A helical surface that mixes exposed hydrocarbon with charged side chains sets a binder two tasks: covering the nonpolar parts closely, and leaving the charges either paired or in water. The site on this DUF2203 family protein, from the Terrabacteria group, posed that problem, with leucines, a phenylalanine and a methionine lying among arginines and glutamates, next to a short strand.

Target sequence: MAERHYTLEQANAALDWVRERIDRLRTAREGLNDEEAREALHEAGPTNGGGQPGRVVSDAFLEMRNALTELQAMEVVLRDLDRGLVDFPSMRDGREVFLCWEEGEEEIGFWHDLDSGYGGRNPL

The binder was a nanobody of 116 residues, numbered here sequentially along the chain rather than by an antibody scheme.

Starting nanobody: QLQLVESGGGLVQAGGSLRLSCTASGSPALMGWFRQGPGKEREFVAVIDWSSGITYYVDSVKGRFTISRDNAKNTLYLQMNSLKSEDTAVYYCAAISLGDPPRFYWGKGTRVTVSS

All structures and binding outcomes described here came from computation, and none was measured. Each mutant carried one mutation in the nanobody and was compared with the working design, the best sequence up to that point.

## Mutant 1: G32W

G32W put the largest side chain in place of the binder's Gly32, which only grazed target Phe61. Introducing it was predicted to lower binding sharply, and it was dropped. No reliable bound arrangement emerged, so I could only infer that an indole had no room so near that ring.

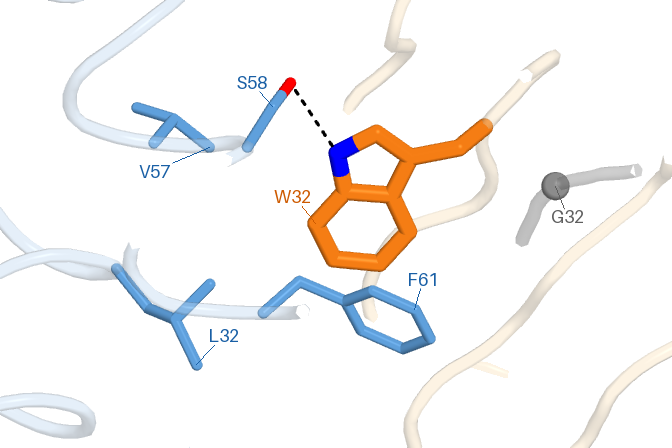
G32W beside target Leu32, Val57, Ser58 and Phe61, with the old side chain gray, the new one orange and target residues blue. Throughout, dashed lines are the polar contacts of just the one model drawn; the text follows the consensus of the predictions, so the two can differ.

## Mutant 2: V47L

V47L lengthened the binder's Val47, which rested on target Ser58 and Phe61. In terms of predicted binding, this was a step backward, so valine stayed. Leucine reached the same residues, but binder Tyr56 lost its packing on target Arg55, and binder Leu98 left target Met64. The extra bulk may have nudged the surfaces apart.

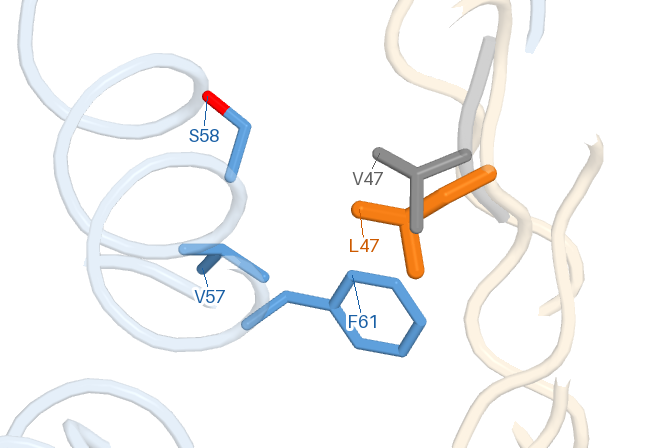
V47L with target Val57, Ser58 and Phe61.

## Mutant 3: L30W

L30W enlarged the binder's Leu30, which lay against target Leu32 and Phe61. In the calculations it appeared to compromise binding, and it was not kept. Tryptophan added target Val57, but contacts shifted elsewhere, and the hydrogen bond from binder Ser51 to target Arg38 disappeared. The indole probably fitted only at its neighbours' expense.

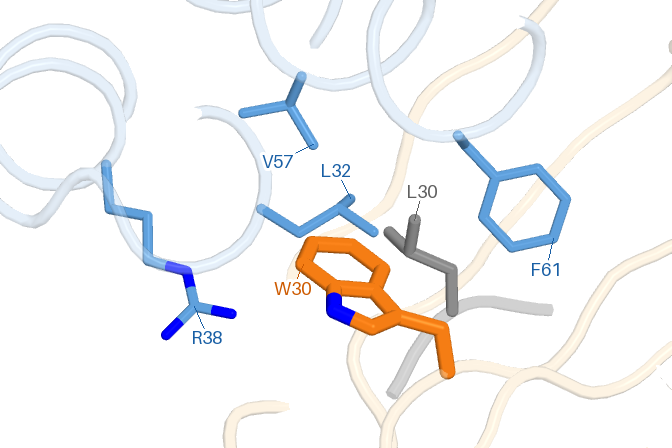
L30W among target Leu32, Arg38, Val57 and Phe61.

## Mutant 4: D49L

D49L removed the carboxylate of binder Asp49, which formed a salt bridge with target Arg38. It made for a better predicted binder and entered the working design. Leucine settled on target Val57, binder Ser51 switched its hydrogen bond from target Arg38 to Glu36, and binder Phe44 gained target Phe61. I suspected that holding a negative charge near nonpolar surface and an acidic side chain had cost more than the salt bridge repaid.

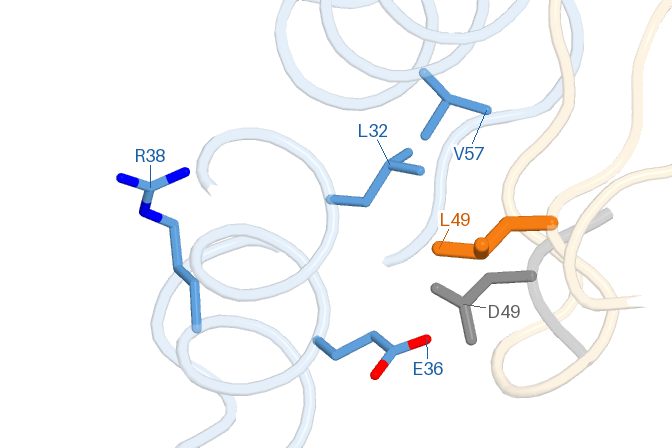
D49L with target Leu32, Glu36, Arg38 and Val57.

## Mutant 5: Y56L

Y56L took the ring from binder Tyr56, which lay across target Gly50, Gly54, Arg55 and Ser58. Expected affinity fell steeply, and tyrosine was retained. The mutant could not be placed on the target with confidence. Glycines leave backbone exposed, and a flat ring plausibly covered that surface in a way that branched leucine could not.

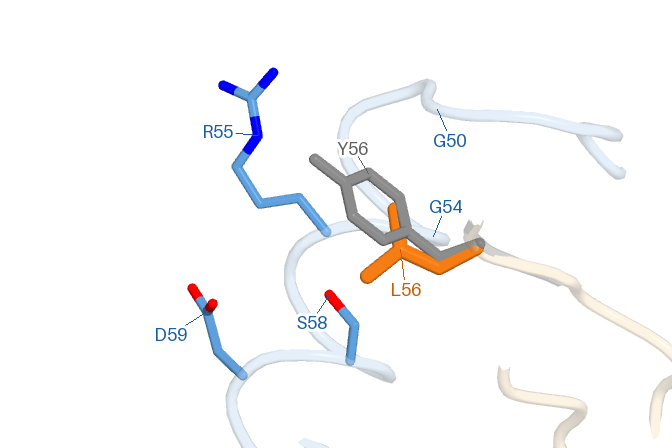
Y56L, laid onto the earlier design's pose, with target Gly50, Gly54, Arg55, Ser58 and Asp59.

## Mutant 6: T55D

T55D placed an acid at binder Thr55, which hydrogen-bonded to the backbone of target Gly49. The modelled grip held about steady, and the working design stayed as it was. Aspartate lost that bond and merely brushed target Gly54, suggesting that the bond had been worth little.

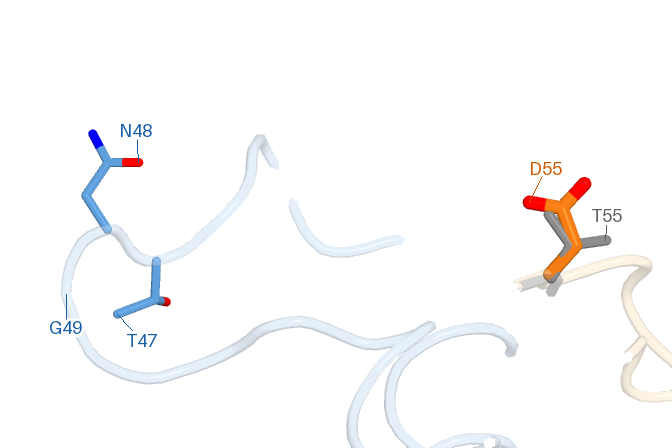
T55D near target Thr47, Asn48 and Gly49.

## Mutant 7: L49N

L49N exchanged the binder's Leu49, seated on target Val57, for a neutral amide. Introducing it was predicted to leave binding intact, and leucine stayed. Asparagine touched the same valine. Since it is nearly the shape of aspartate, the earlier gain probably came more from removing the charge than from adding hydrocarbon.

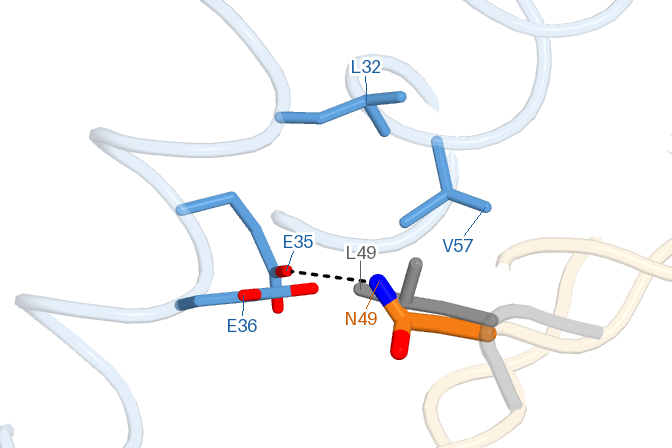
L49N with target Leu32, Glu35, Glu36 and Val57.

## Mutant 8: L49M

L49M offered target Val57 a longer, more flexible partner than binder Leu49. For computed binding this was neither a gain nor a loss, and it was not adopted. Methionine kept that contact and also reached target Glu36, consistent with a position that tolerated several uncharged shapes.

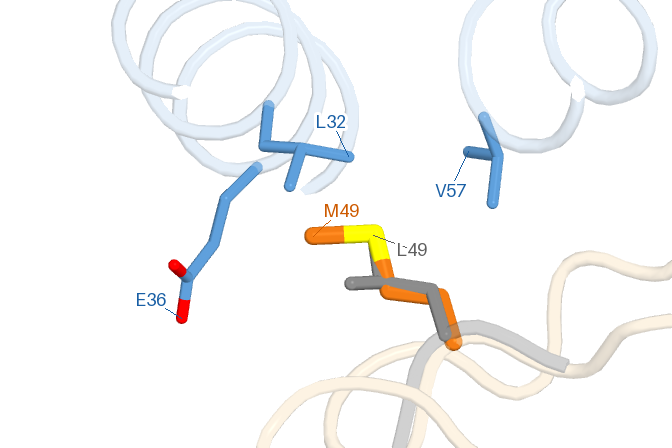
L49M beside target Leu32, Glu36 and Val57.

## Mutant 9: A29Y

A29Y built a phenol onto binder Ala29, which had no consistent contact with the target. It appeared to boost predicted binding and was carried forward with D49L. Tyrosine lay on target Leu32 and Met64, while binder Leu49 gained target Leu32 and binder Ile96 gained target Leu68. Binder Asp100 also ceased to crowd the like charge of target Asp80. Fuller coverage of the nonpolar helix faces seemed the likeliest reason.

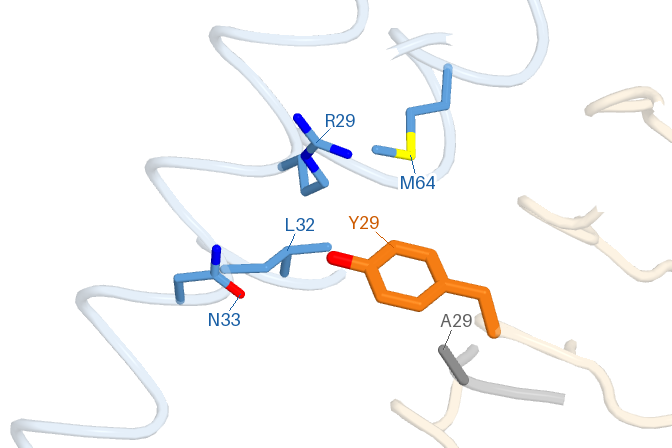
A29Y with target Arg29, Leu32, Asn33 and Met64.

## Mutant 10: I96F

I96F set an aromatic ring at binder Ile96, which nestled among target Phe61, Met64 and Leu68. It made for a far worse binder in the prediction and was discarded. There was no trustworthy complex to inspect, but a rigid ring was probably too large for the space isoleucine filled.

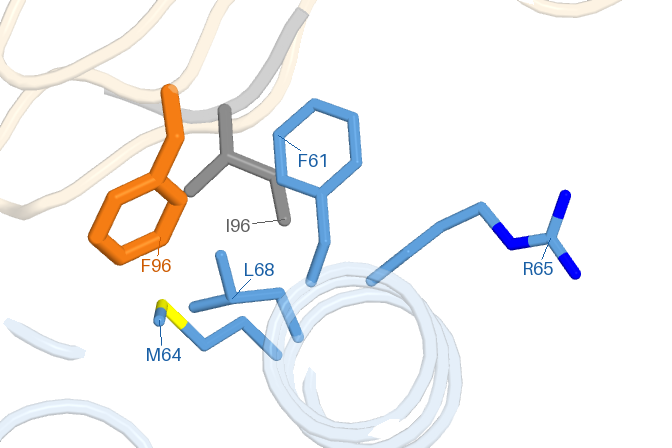
I96F among target Phe61, Met64, Arg65 and Leu68.

## Mutant 11: V47D

V47D introduced a charge at binder Val47, by then touching target Val57, Ser58 and Phe61. The mutation was expected to lower affinity greatly, so valine again stayed. Of those partners aspartate kept only Phe61, and stripping water from a carboxylate there was presumably costly. Taken with V47L, this suggested a need for something both compact and nonpolar.

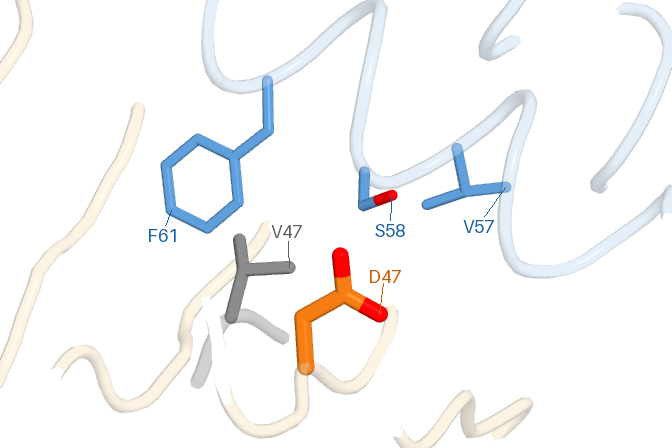
V47D with target Val57, Ser58 and Phe61.

## Mutant 12: D100E

D100E added a methylene to binder Asp100, which just skimmed target Arg79. With it present, the predicted hold was much the same, and aspartate remained. Glutamate came near the like charge of target Asp80 without forming a salt bridge. Water may have screened any repulsion.

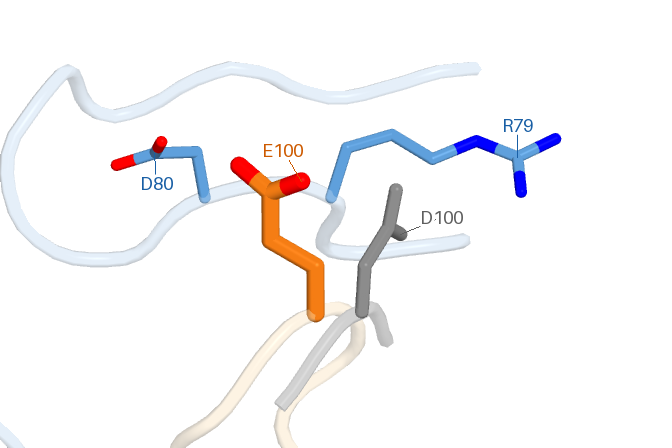
D100E near target Arg79 and Asp80.

## Mutant 13: G99D

G99D gave a side chain to binder Gly99, which made no lasting target contact. Introducing it left computed binding essentially intact, and it was not taken up. Aspartate found no partner either, and probably faced solvent.

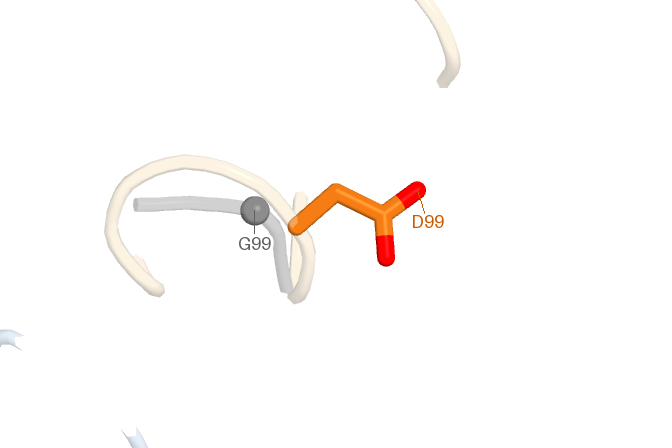
G99D, with no target residue close enough to be drawn.

## Mutant 14: L30F

L30F put a single ring at binder Leu30, still against target Leu32 and Phe61. Predicted binding neither rose nor fell appreciably, so leucine was kept. Phenylalanine added target Val57 and Met64, but binder Phe44 lost target Leu62 and binder Val47 lost target Val57. The exchanges seemed to cancel, whereas the larger tryptophan had been costly in the starting sequence.

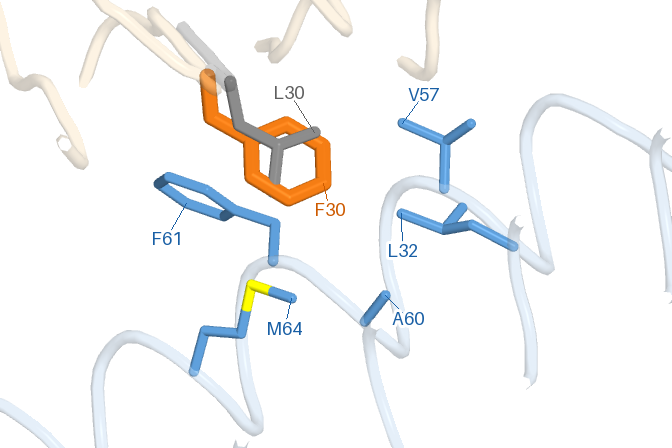
L30F among target Leu32, Val57, Ala60, Phe61 and Met64.

## Mutant 15: Y29W

Y29W widened the ring of binder Tyr29, which covered target Leu32 and Met64. In the model it appeared neutral, and tyrosine stayed. Tryptophan kept both partners, reached target Arg29 and hydrogen-bonded to target Glu36. However, binder Leu49 and Ile96 gave up the contacts they had gained with tyrosine, which may have offset the additions.

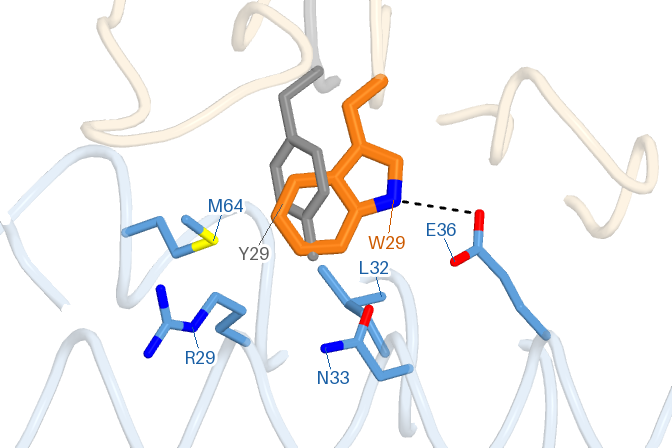
Y29W with target Arg29, Leu32, Asn33, Glu36 and Met64.

## Mutant 16: P102V

P102V replaced binder Pro102, which leaned on Leu78 in the target's strand. It made for a better predicted binder and joined the working design. Valine preserved that packing and formed a main-chain hydrogen bond with the Leu78 backbone, while binder Asp100 gained a salt bridge to target Arg79. Proline lacks an amide hydrogen and restricts the chain, so replacing it plausibly let the loop pair with the strand.

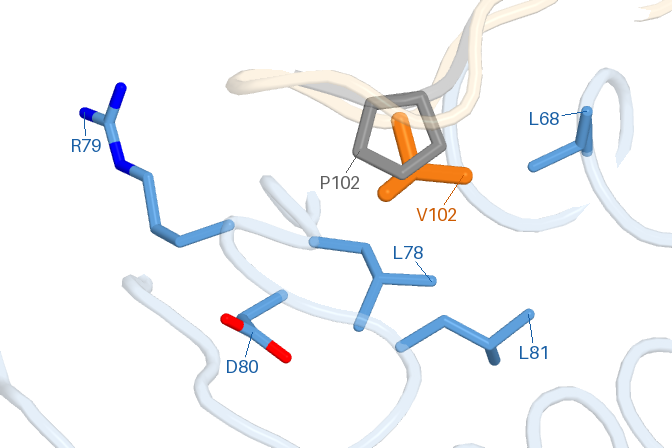
P102V beside target Leu68, Leu78, Arg79, Asp80 and Leu81.

## Mutant 17: D100T

D100T removed the charge of binder Asp100, now packed and salt-bridged against target Arg79. The modelled hold neither tightened nor loosened to speak of, and the mutation was set aside. Threonine still touched that arginine and hydrogen-bonded to its backbone. Either this compensated or the salt bridge had contributed little.

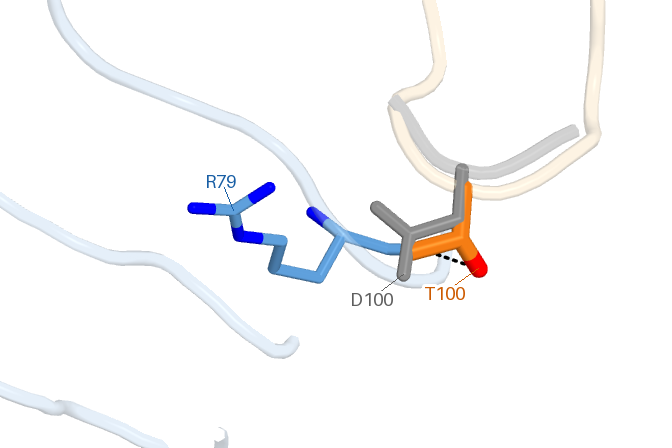
D100T with target Arg79.

## Mutant 18: D100E

D100E was tried again, this time with binder Val102 present and binder Asp100 paired with target Arg79. It was expected to leave affinity intact, and aspartate stayed. Glutamate lay against the arginine without a salt bridge, which suggested that the ion pair was dispensable and that P102V had helped mainly through the backbone.

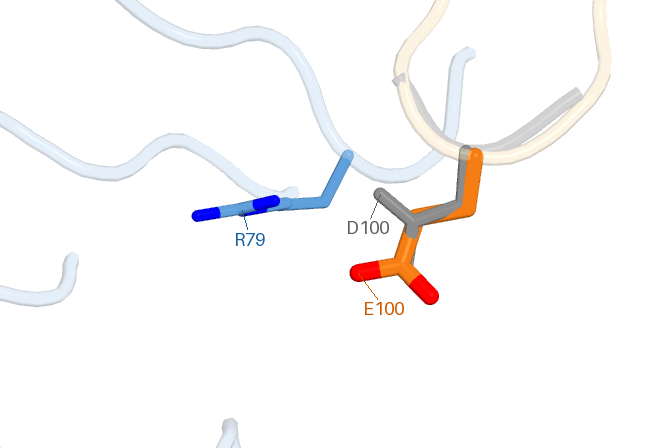
D100E with target Arg79.

## The resulting design and the target's preferences

The best design overall carried A29Y, D49L and P102V. It was predicted to bind far better than the start, and its interface was modelled with confidence.

Final nanobody: QLQLVESGGGLVQAGGSLRLSCTASGSPYLMGWFRQGPGKEREFVAVILWSSGITYYVDSVKGRFTISRDNAKNTLYLQMNSLKSEDTAVYYCAAISLGDPVRFYWGKGTRVTVSS

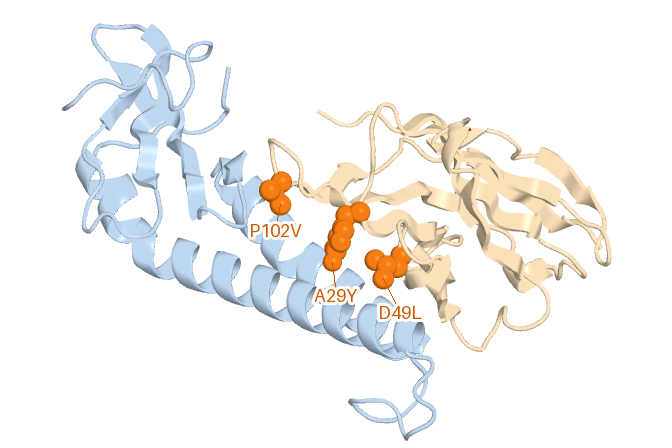
The whole final complex, with the target pale blue, the binder pale orange and the side chains changed by A29Y, D49L and P102V as orange spheres.

The predictions favored a closely fitted nonpolar cover around target Phe61, supplied by binder Leu30, Phe34, Phe44, Val47, Ile96 and Phe104, although those phenylalanines were never varied. Around this core they favored an aromatic at binder position 29, tyrosine or tryptophan, over target Leu32 and Met64, and the ring of binder Tyr56 along target Gly54, Arg55 and Ser58. Binder position 49 did best uncharged, with leucine, asparagine and methionine about equal. At binder position 102, the preference was for valine, whose backbone could pair with target Leu78. The substitutions tried at binder positions 55, 99 and 100 made little difference.

What the predictions disfavored in the binder was excess bulk near target Phe61 (tryptophan at 30 or 32, leucine at 47, phenylalanine at 96), a carboxylate at 47 or 49, leucine in place of the ring at 56, and proline at 102. On this surface, snug packing and an available backbone appeared to count for more than salt bridges.